# Reshaping a minibinder against a phage tail assembly chaperone-like protein

The target was the phage tail assembly chaperone-like domain-containing protein of Micromonas pusilla virus 12T.

Target sequence, possibly one domain of the protein: MDGVTHELTLEEIAAQKVIEDRKSDARKKLRSERDTLINATDKYAFMDYPINQETRKKWNYYRQHLRDLPAMSSPDLDADGNLTGVEWPTPPQ

Starting minibinder: QNYFYEFLKKYSIFKELKELLKDYPELAEFIKEMLYDFYDSMIYYAFDLYIERPSDAKELFEKLIKIFKNEGEDDLEDLAIKYYNKILSQ

Modelled complex:
Amino acid sequence: MDGVTHELTLEEIAAQKVIEDRKSDARKKLRSERDTLINATDKYAFMDYPINQETRKKWNYYRQHLRDLPAMSSPDLDADGNLTGVEWPTPPQ
Amino acid sequence: QNYFYEFLKKYSIFKELKELLKDYPELAEFIKEMLYDFYDSMIYYAFDLYIERPSDAKELFEKLIKIFKNEGEDDLEDLAIKYYNKILSQ
Repeated sequence: MDGVTHELTLEEIAAQKVIEDRKSDARKKLRSERDTLINATDKYAFMDYPINQETRKKWNYYRQHLRDLPAMSSPDLDADGNLTGVEWPTPPQ
Repeated sequence: QNYFYEFLKKYSIFKELKELLKDYPELAEFIKEMLYDFYDSMIYYAFDLYIERPSDAKELFEKLIKIFKNEGEDDLEDLAIKYYNKILSQ
């Protein structure tokens, strides 16, 4: 087959789409898992929850990291379908 | 500074880019994904803003819900309504 200067074949285009679709699925999975963590910590965002101001600031920072995580990450899925390319923040305490 | 100004500026930029790039589908899809992440982040930001600036948080939720409804972003509209209801019930 011709080599160096040809346009992408249909096979090459299809392979690129598989990769792009996998990364898109990874980003959706990241959002879903991130949303679960945000939802579990919503209670710390209310003034009447019984934590001091210093602890509340730590939870706000953790939640800010979670909010920004899709934009900060290059997520992908490995062969087992597990999410990669994401540095999850550690919750306070 | 004025958080509504920063929001409106980013929204206006992304909306114009989306329209300019409608004839370039791969690039338009990238911009759409970035815009989705921005919108998604703004919902949670509005929720966390409530404790310090409740009137501004409510206004931001109402603007976000209107934008999502007008643009047909059903998932984002549902999420924004869910979180808005959480602050209204407190």

All structures and binding effects here were computed rather than measured, so experiments might show something different.

## The aromatic middle of binder helix 2

The first mutant combined F47->W/I51->S. In the starting design, which served as the baseline, binder F47 rested against target D42, A45 and F46, and binder I51 touched target M47. Predicted affinity was far lower. The mutant could not be placed reliably on the target, so its contacts were unknown. The bulkier tryptophan may have been hard to accommodate, but this pairing could not separate the two replacements.

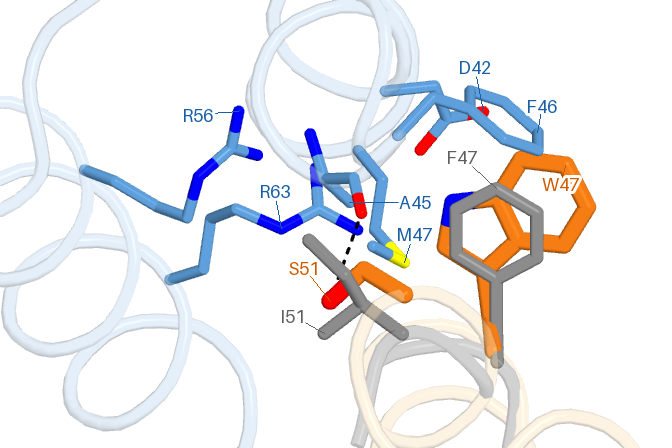
F47->W/I51->S, with old side chains in gray, new ones in orange, and target residues, including D42, A45, F46 and M47, in blue. Only one of the repeated predictions is pictured each time, with dashes for its possible hydrogen bonds; the text goes by what most predictions agree on, which may be fewer bonds.

F47->Y added only a hydroxyl to the binder ring that lay against target D42, A45 and F46. The modelled interaction became much weaker, with no dependable bound structure. A hydroxyl is costly to bury without a hydrogen-bond partner, and the site may have lacked either that partner or the room.

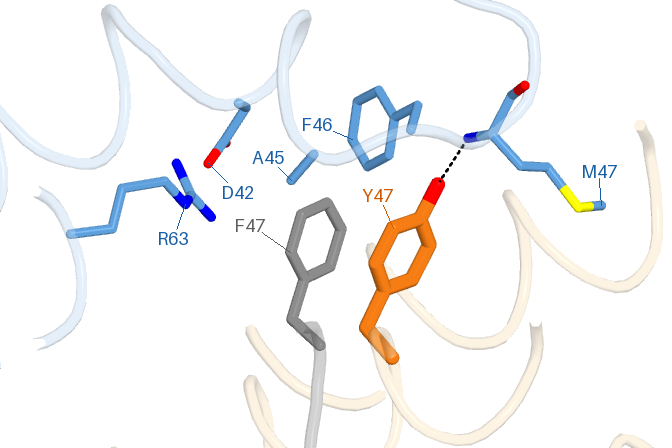
F47->Y beside target D42, A45, F46 and M47.

Y44->H changed a binder tyrosine that hydrogen-bonded to target D35 and lay against D35, I38 and R67. Predicted affinity fell steeply, and the binding geometry became uncertain. Histidine is shorter and more polar, so it probably could not both cover target I38 and reach D35.

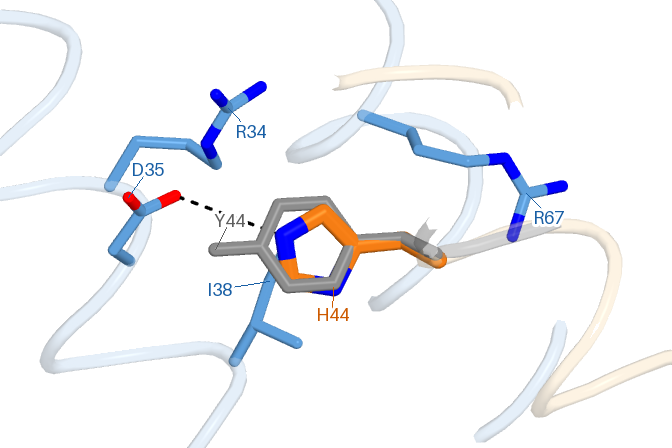
Y44->H with target R34, D35, I38 and R67.

## Binder helix 2 near target R63, R67 and the F46–M47 loop

Binder D48 formed salt bridges with target R63 and R67, and D48->Q exchanged its charge for a neutral amide. The modelled interaction got weaker. No trustworthy arrangement emerged, but the result suggested that these arginines were better matched by a carboxylate than by a group offering only hydrogen bonds.

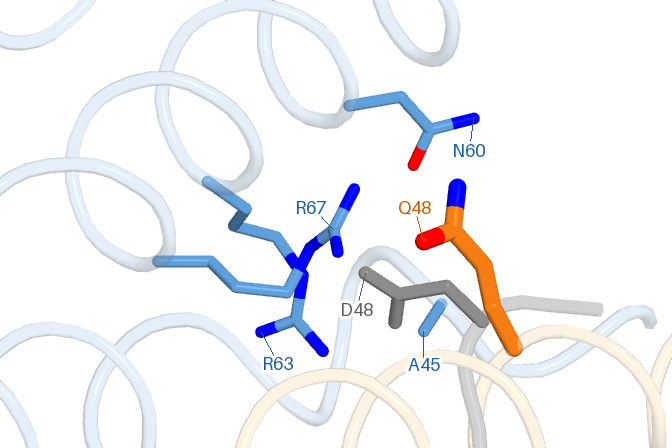
D48->Q near target A45, N60, R63 and R67.

In Y5->K/I51->S, one replacement fell on binder helix 1, where Y5 had no lasting contact with the target, and the other on the isoleucine touching target M47. Predicted affinity was higher, and both were carried into a new baseline. Binder S51 still touched target M47, while binder K5 stayed out of the interface. The contacts did not explain the gain, and neither replacement could be credited alone. Serine was at least acceptable here, which pointed toward tryptophan as the trouble in the first mutant.

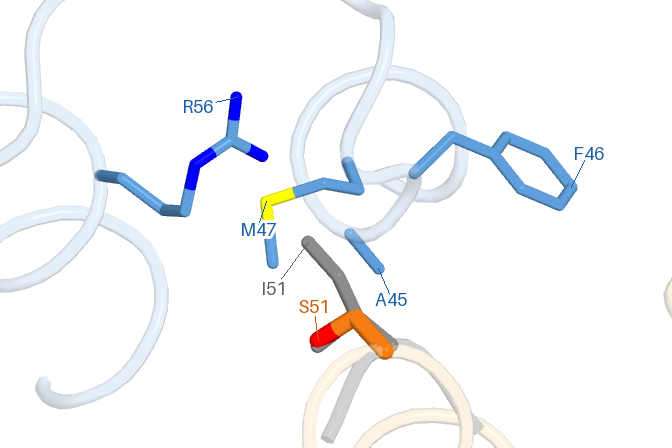
I51->S with target A45, F46, M47 and R56.

In this baseline, binder Y44 lay among target R34, I38 and R67 and kept its hydrogen bond to D35. With Y44->I, the modelled interaction was much weaker, and the binder had no well-defined placement. Isoleucine is hydrophobic but lacks both ring and hydroxyl. Together with the histidine result, this implied that the site favored tyrosine's combination of reach, flat surface and polar tip.

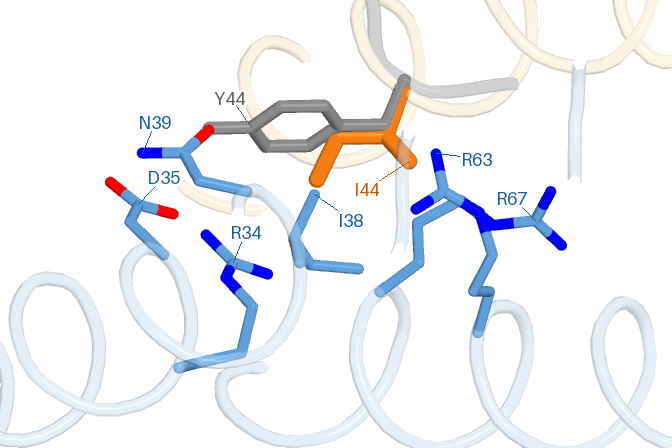
Y44->I among target R34, D35, I38 and R67.

F47->L put an aliphatic side chain where the binder's ring met target D42, A45 and F46. Predicted affinity dropped far below the baseline, and no reliable contacts could be read. Hydrophobicity alone was apparently insufficient, perhaps because leucine cannot offer target F46 a broad aromatic surface.

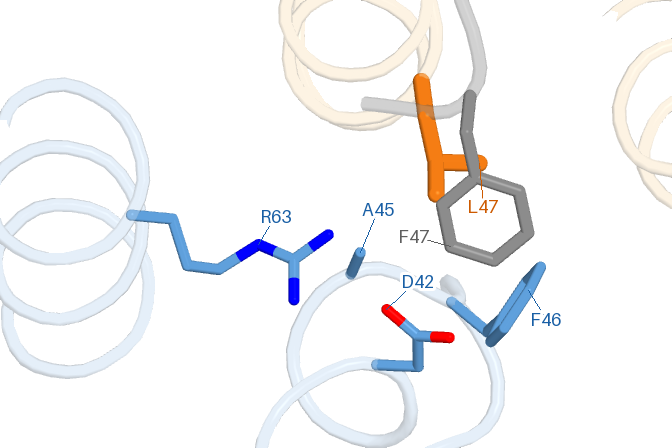
F47->L facing target D42, A45, F46 and R63.

F47->L/Q90->G repeated that replacement and also removed the binder's terminal side chain, which touched target F46 just as binder F47 did. The modelled interaction weakened greatly, leaving the complex unresolved. Since leucine alone had already caused a large loss, little could be learned about the glycine except that it provided no rescue.

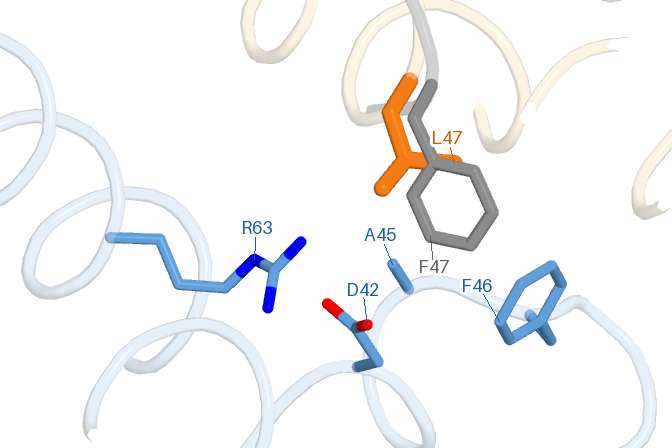
F47->L from the double mutant, with target D42, A45, F46 and R63.

## The edge at target R27 and R31

E33->Q neutralized a glutamate on binder helix 2 that only grazed target S24 and R27. Predicted affinity was essentially unchanged, and the baseline kept E33. The glutamine settled against target R27. Trading one marginal contact for another probably mattered little, unlike the removal of charge from binder D48, which had been engaged in salt bridges.

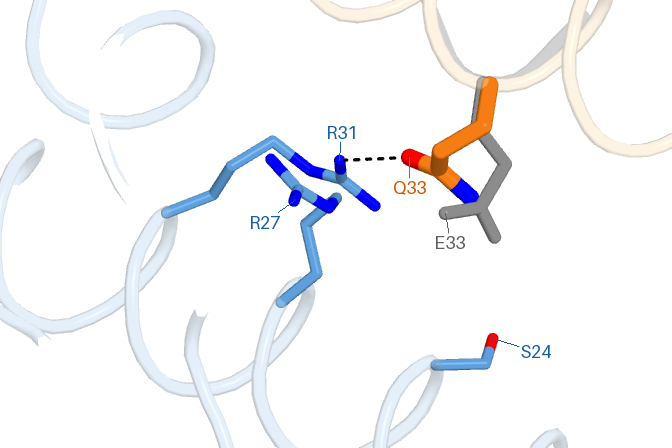
E33->Q near target S24, R27 and R31.

Binder Y36 leaned against target R31, and Y36->E put an acid in its place. The result was lower predicted affinity, even though binder E36 and D40 both formed new salt bridges with target R31. Exposed ion pairs compete with water and often yield little, so the tyrosine ring lying along the arginine may have been worth more than the added charge pairing.

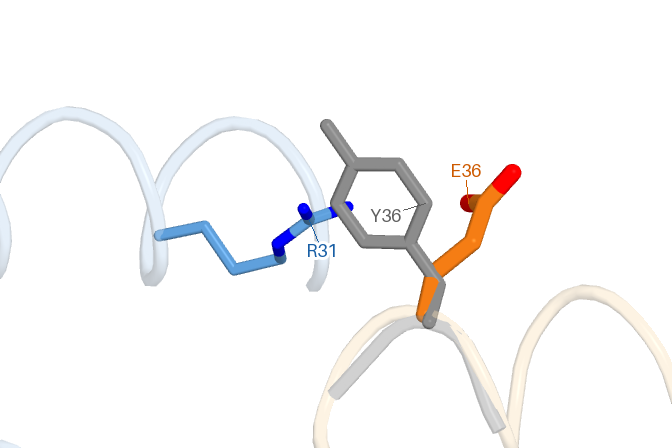
Y36->E next to target R31.

## Binder helices 3 and 4 and the patch around target D42

Y83->R altered a residue on binder helix 4 that hydrogen-bonded to target N39 and D42 and rested against D42. The modelled interaction got stronger, and this mutant became the baseline. Binder R83 kept the hydrogen bond to target N39 and formed a salt bridge with D42. Nearby, binder K86 gained close contact with target D42, as did binder I87 with target F46. The charge pairing and snugger fit of helix 4 seemingly outweighed having a positive charge near target R63.

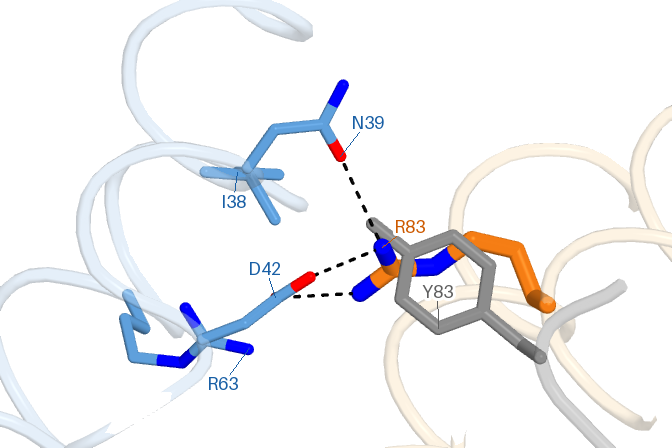
Y83->R with target I38, N39, D42 and R63.

D56->E lengthened an acidic side chain on binder helix 3 that made no persistent contact with the target. Predicted affinity stayed about level, so the replacement was not kept. The glutamate found no partner on the target either, as might be expected of a conservative change outside the interface.

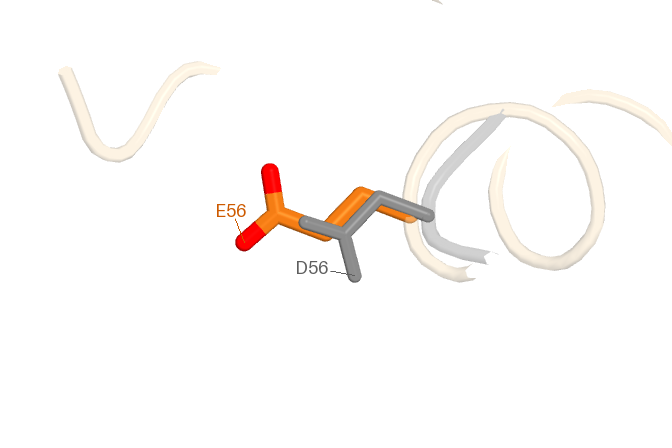
D56->E, with no target residue near enough to be drawn.

Y45->A/R83->K changed binder Y45, which lay against target R67, along with the arginine that engaged target N39 and D42. A much weaker modelled interaction followed. Binder A45 still touched target R67, and binder K83 kept both the hydrogen bond and the salt bridge. However, binder Y44 lost its packing against target D35, and binder I87 no longer met target F46. The smaller side chains may have let the helices sit differently, though the loss could not be assigned to either replacement.

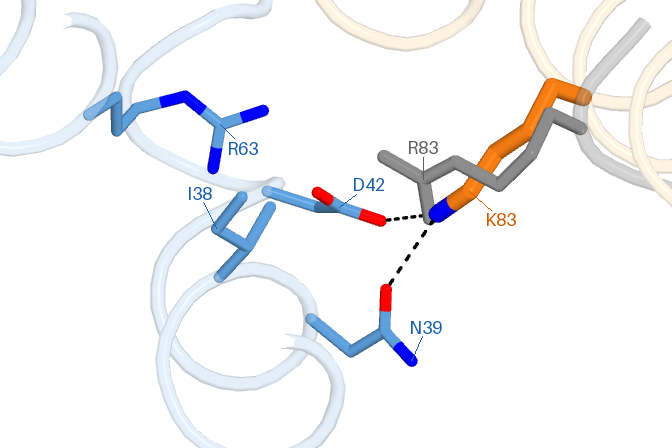
R83->K beside target I38, N39, D42 and R63.

S12->Q/F47->I paired a change on binder helix 1, where S12 had no regular target partner, with another replacement of the ring facing target D42, A45 and F46. Predicted affinity was far lower, and the bound arrangement could not be determined. An effect of Q12 could not be excluded, but every mutant lacking binder F47 had fared similarly. The patch appeared to suit the size and flat shape of phenylalanine in particular.

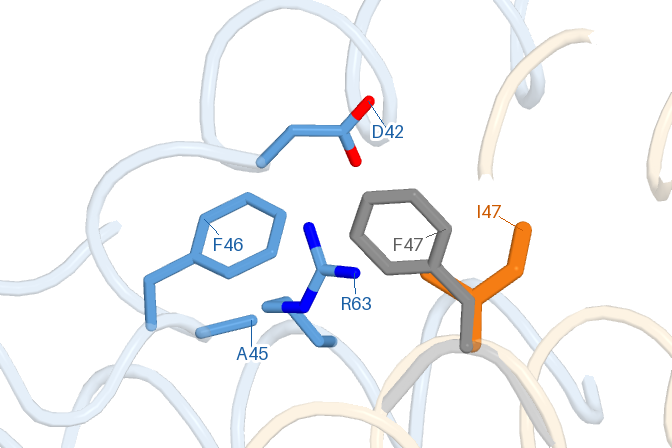
F47->I facing target D42, A45, F46 and R63.

## Acidic side chains along binder helix 2

D40->L replaced a binder aspartate that formed a salt bridge with target R34 but also sat close to the negative charge of target D35. Predicted affinity rose, and the leucine joined the baseline. Binder L40 lay against target R31, which also gained a salt bridge from binder E33. Relieving the repulsion and covering the arginine, whose side chain has a long nonpolar stem, probably more than repaid the lost bridge.

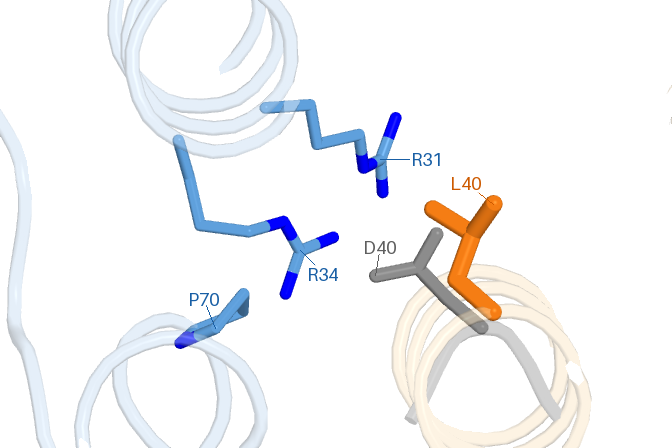
D40->L with target R31, R34 and P70.

E52->Q removed the charge from a binder residue that did not consistently reach the target. The modelled interaction was about as strong as before, and the baseline retained E52. The glutamine made no lasting contact either, suggesting that this charge contributed little across the interface.

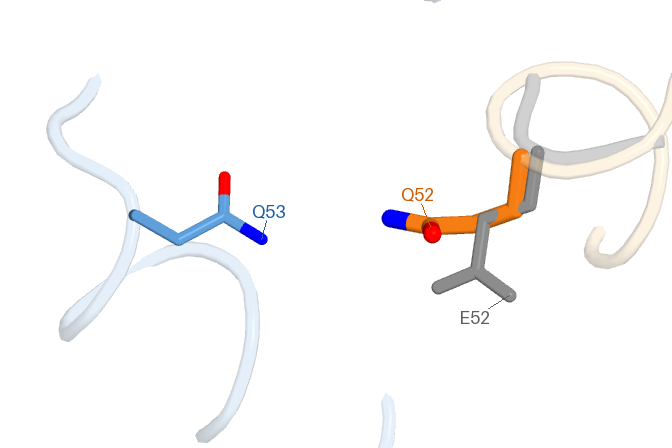
E52->Q near target Q53.

## The interface as a whole

The best design carried Y5->K/D40->L/I51->S/Y83->R. Its predicted affinity was far higher than that of the starting design, and its interface was modelled with confidence.

Final minibinder: QNYFKEFLKKYSIFKELKELLKDYPELAEFIKEMLYDFYLSMIYYAFDLYSERPSDAKELFEKLIKIFKNEGEDDLEDLAIKRYNKILSQ

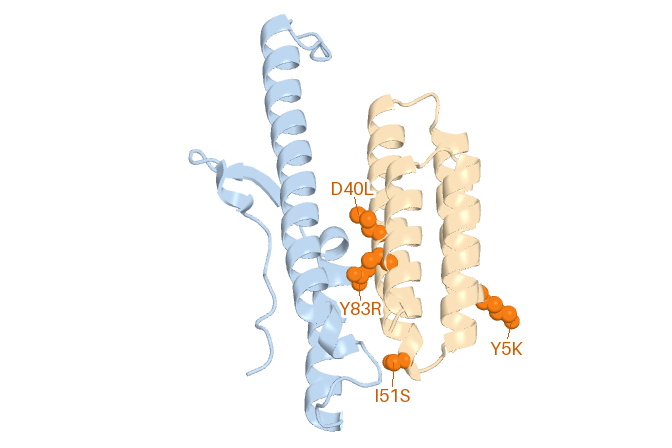
The whole final complex, with the target in pale blue, the binder in pale orange, and side chains that differ from the start as orange spheres.

The predictions favored an aromatic center on binder helix 2: phenylalanine at 47 against target D42, A45 and F46, and tyrosine at 44 across target I38, hydrogen-bonded to D35. Every mutant that altered either had far lower predicted affinity, even when the new residue was chemically similar.

Around that center, the target's arginines were best served by a mixture of acids and nonpolar surfaces. Binder D48 paired with target R63 and R67, and binder D37, which was never varied, paired with target R27 and R31. At binder positions 36 and 40, however, tyrosine and leucine lying against target R31 were preferred to acids. On binder helix 4, the predictions favored arginine over tyrosine at 83, facing target N39 and D42, with binder K86 and I87 adding neighboring contacts. Binder position 51 accepted serine alongside Y5->K, while conservative changes at 33, 52 and 56 made little difference.

The modelling argued against replacing binder F47 or Y44, neutralizing D48, or shrinking Y45 and R83 together. It also cautioned against counting every salt bridge as a gain, especially where the acid displaced a well-seated ring or sat close to target D35.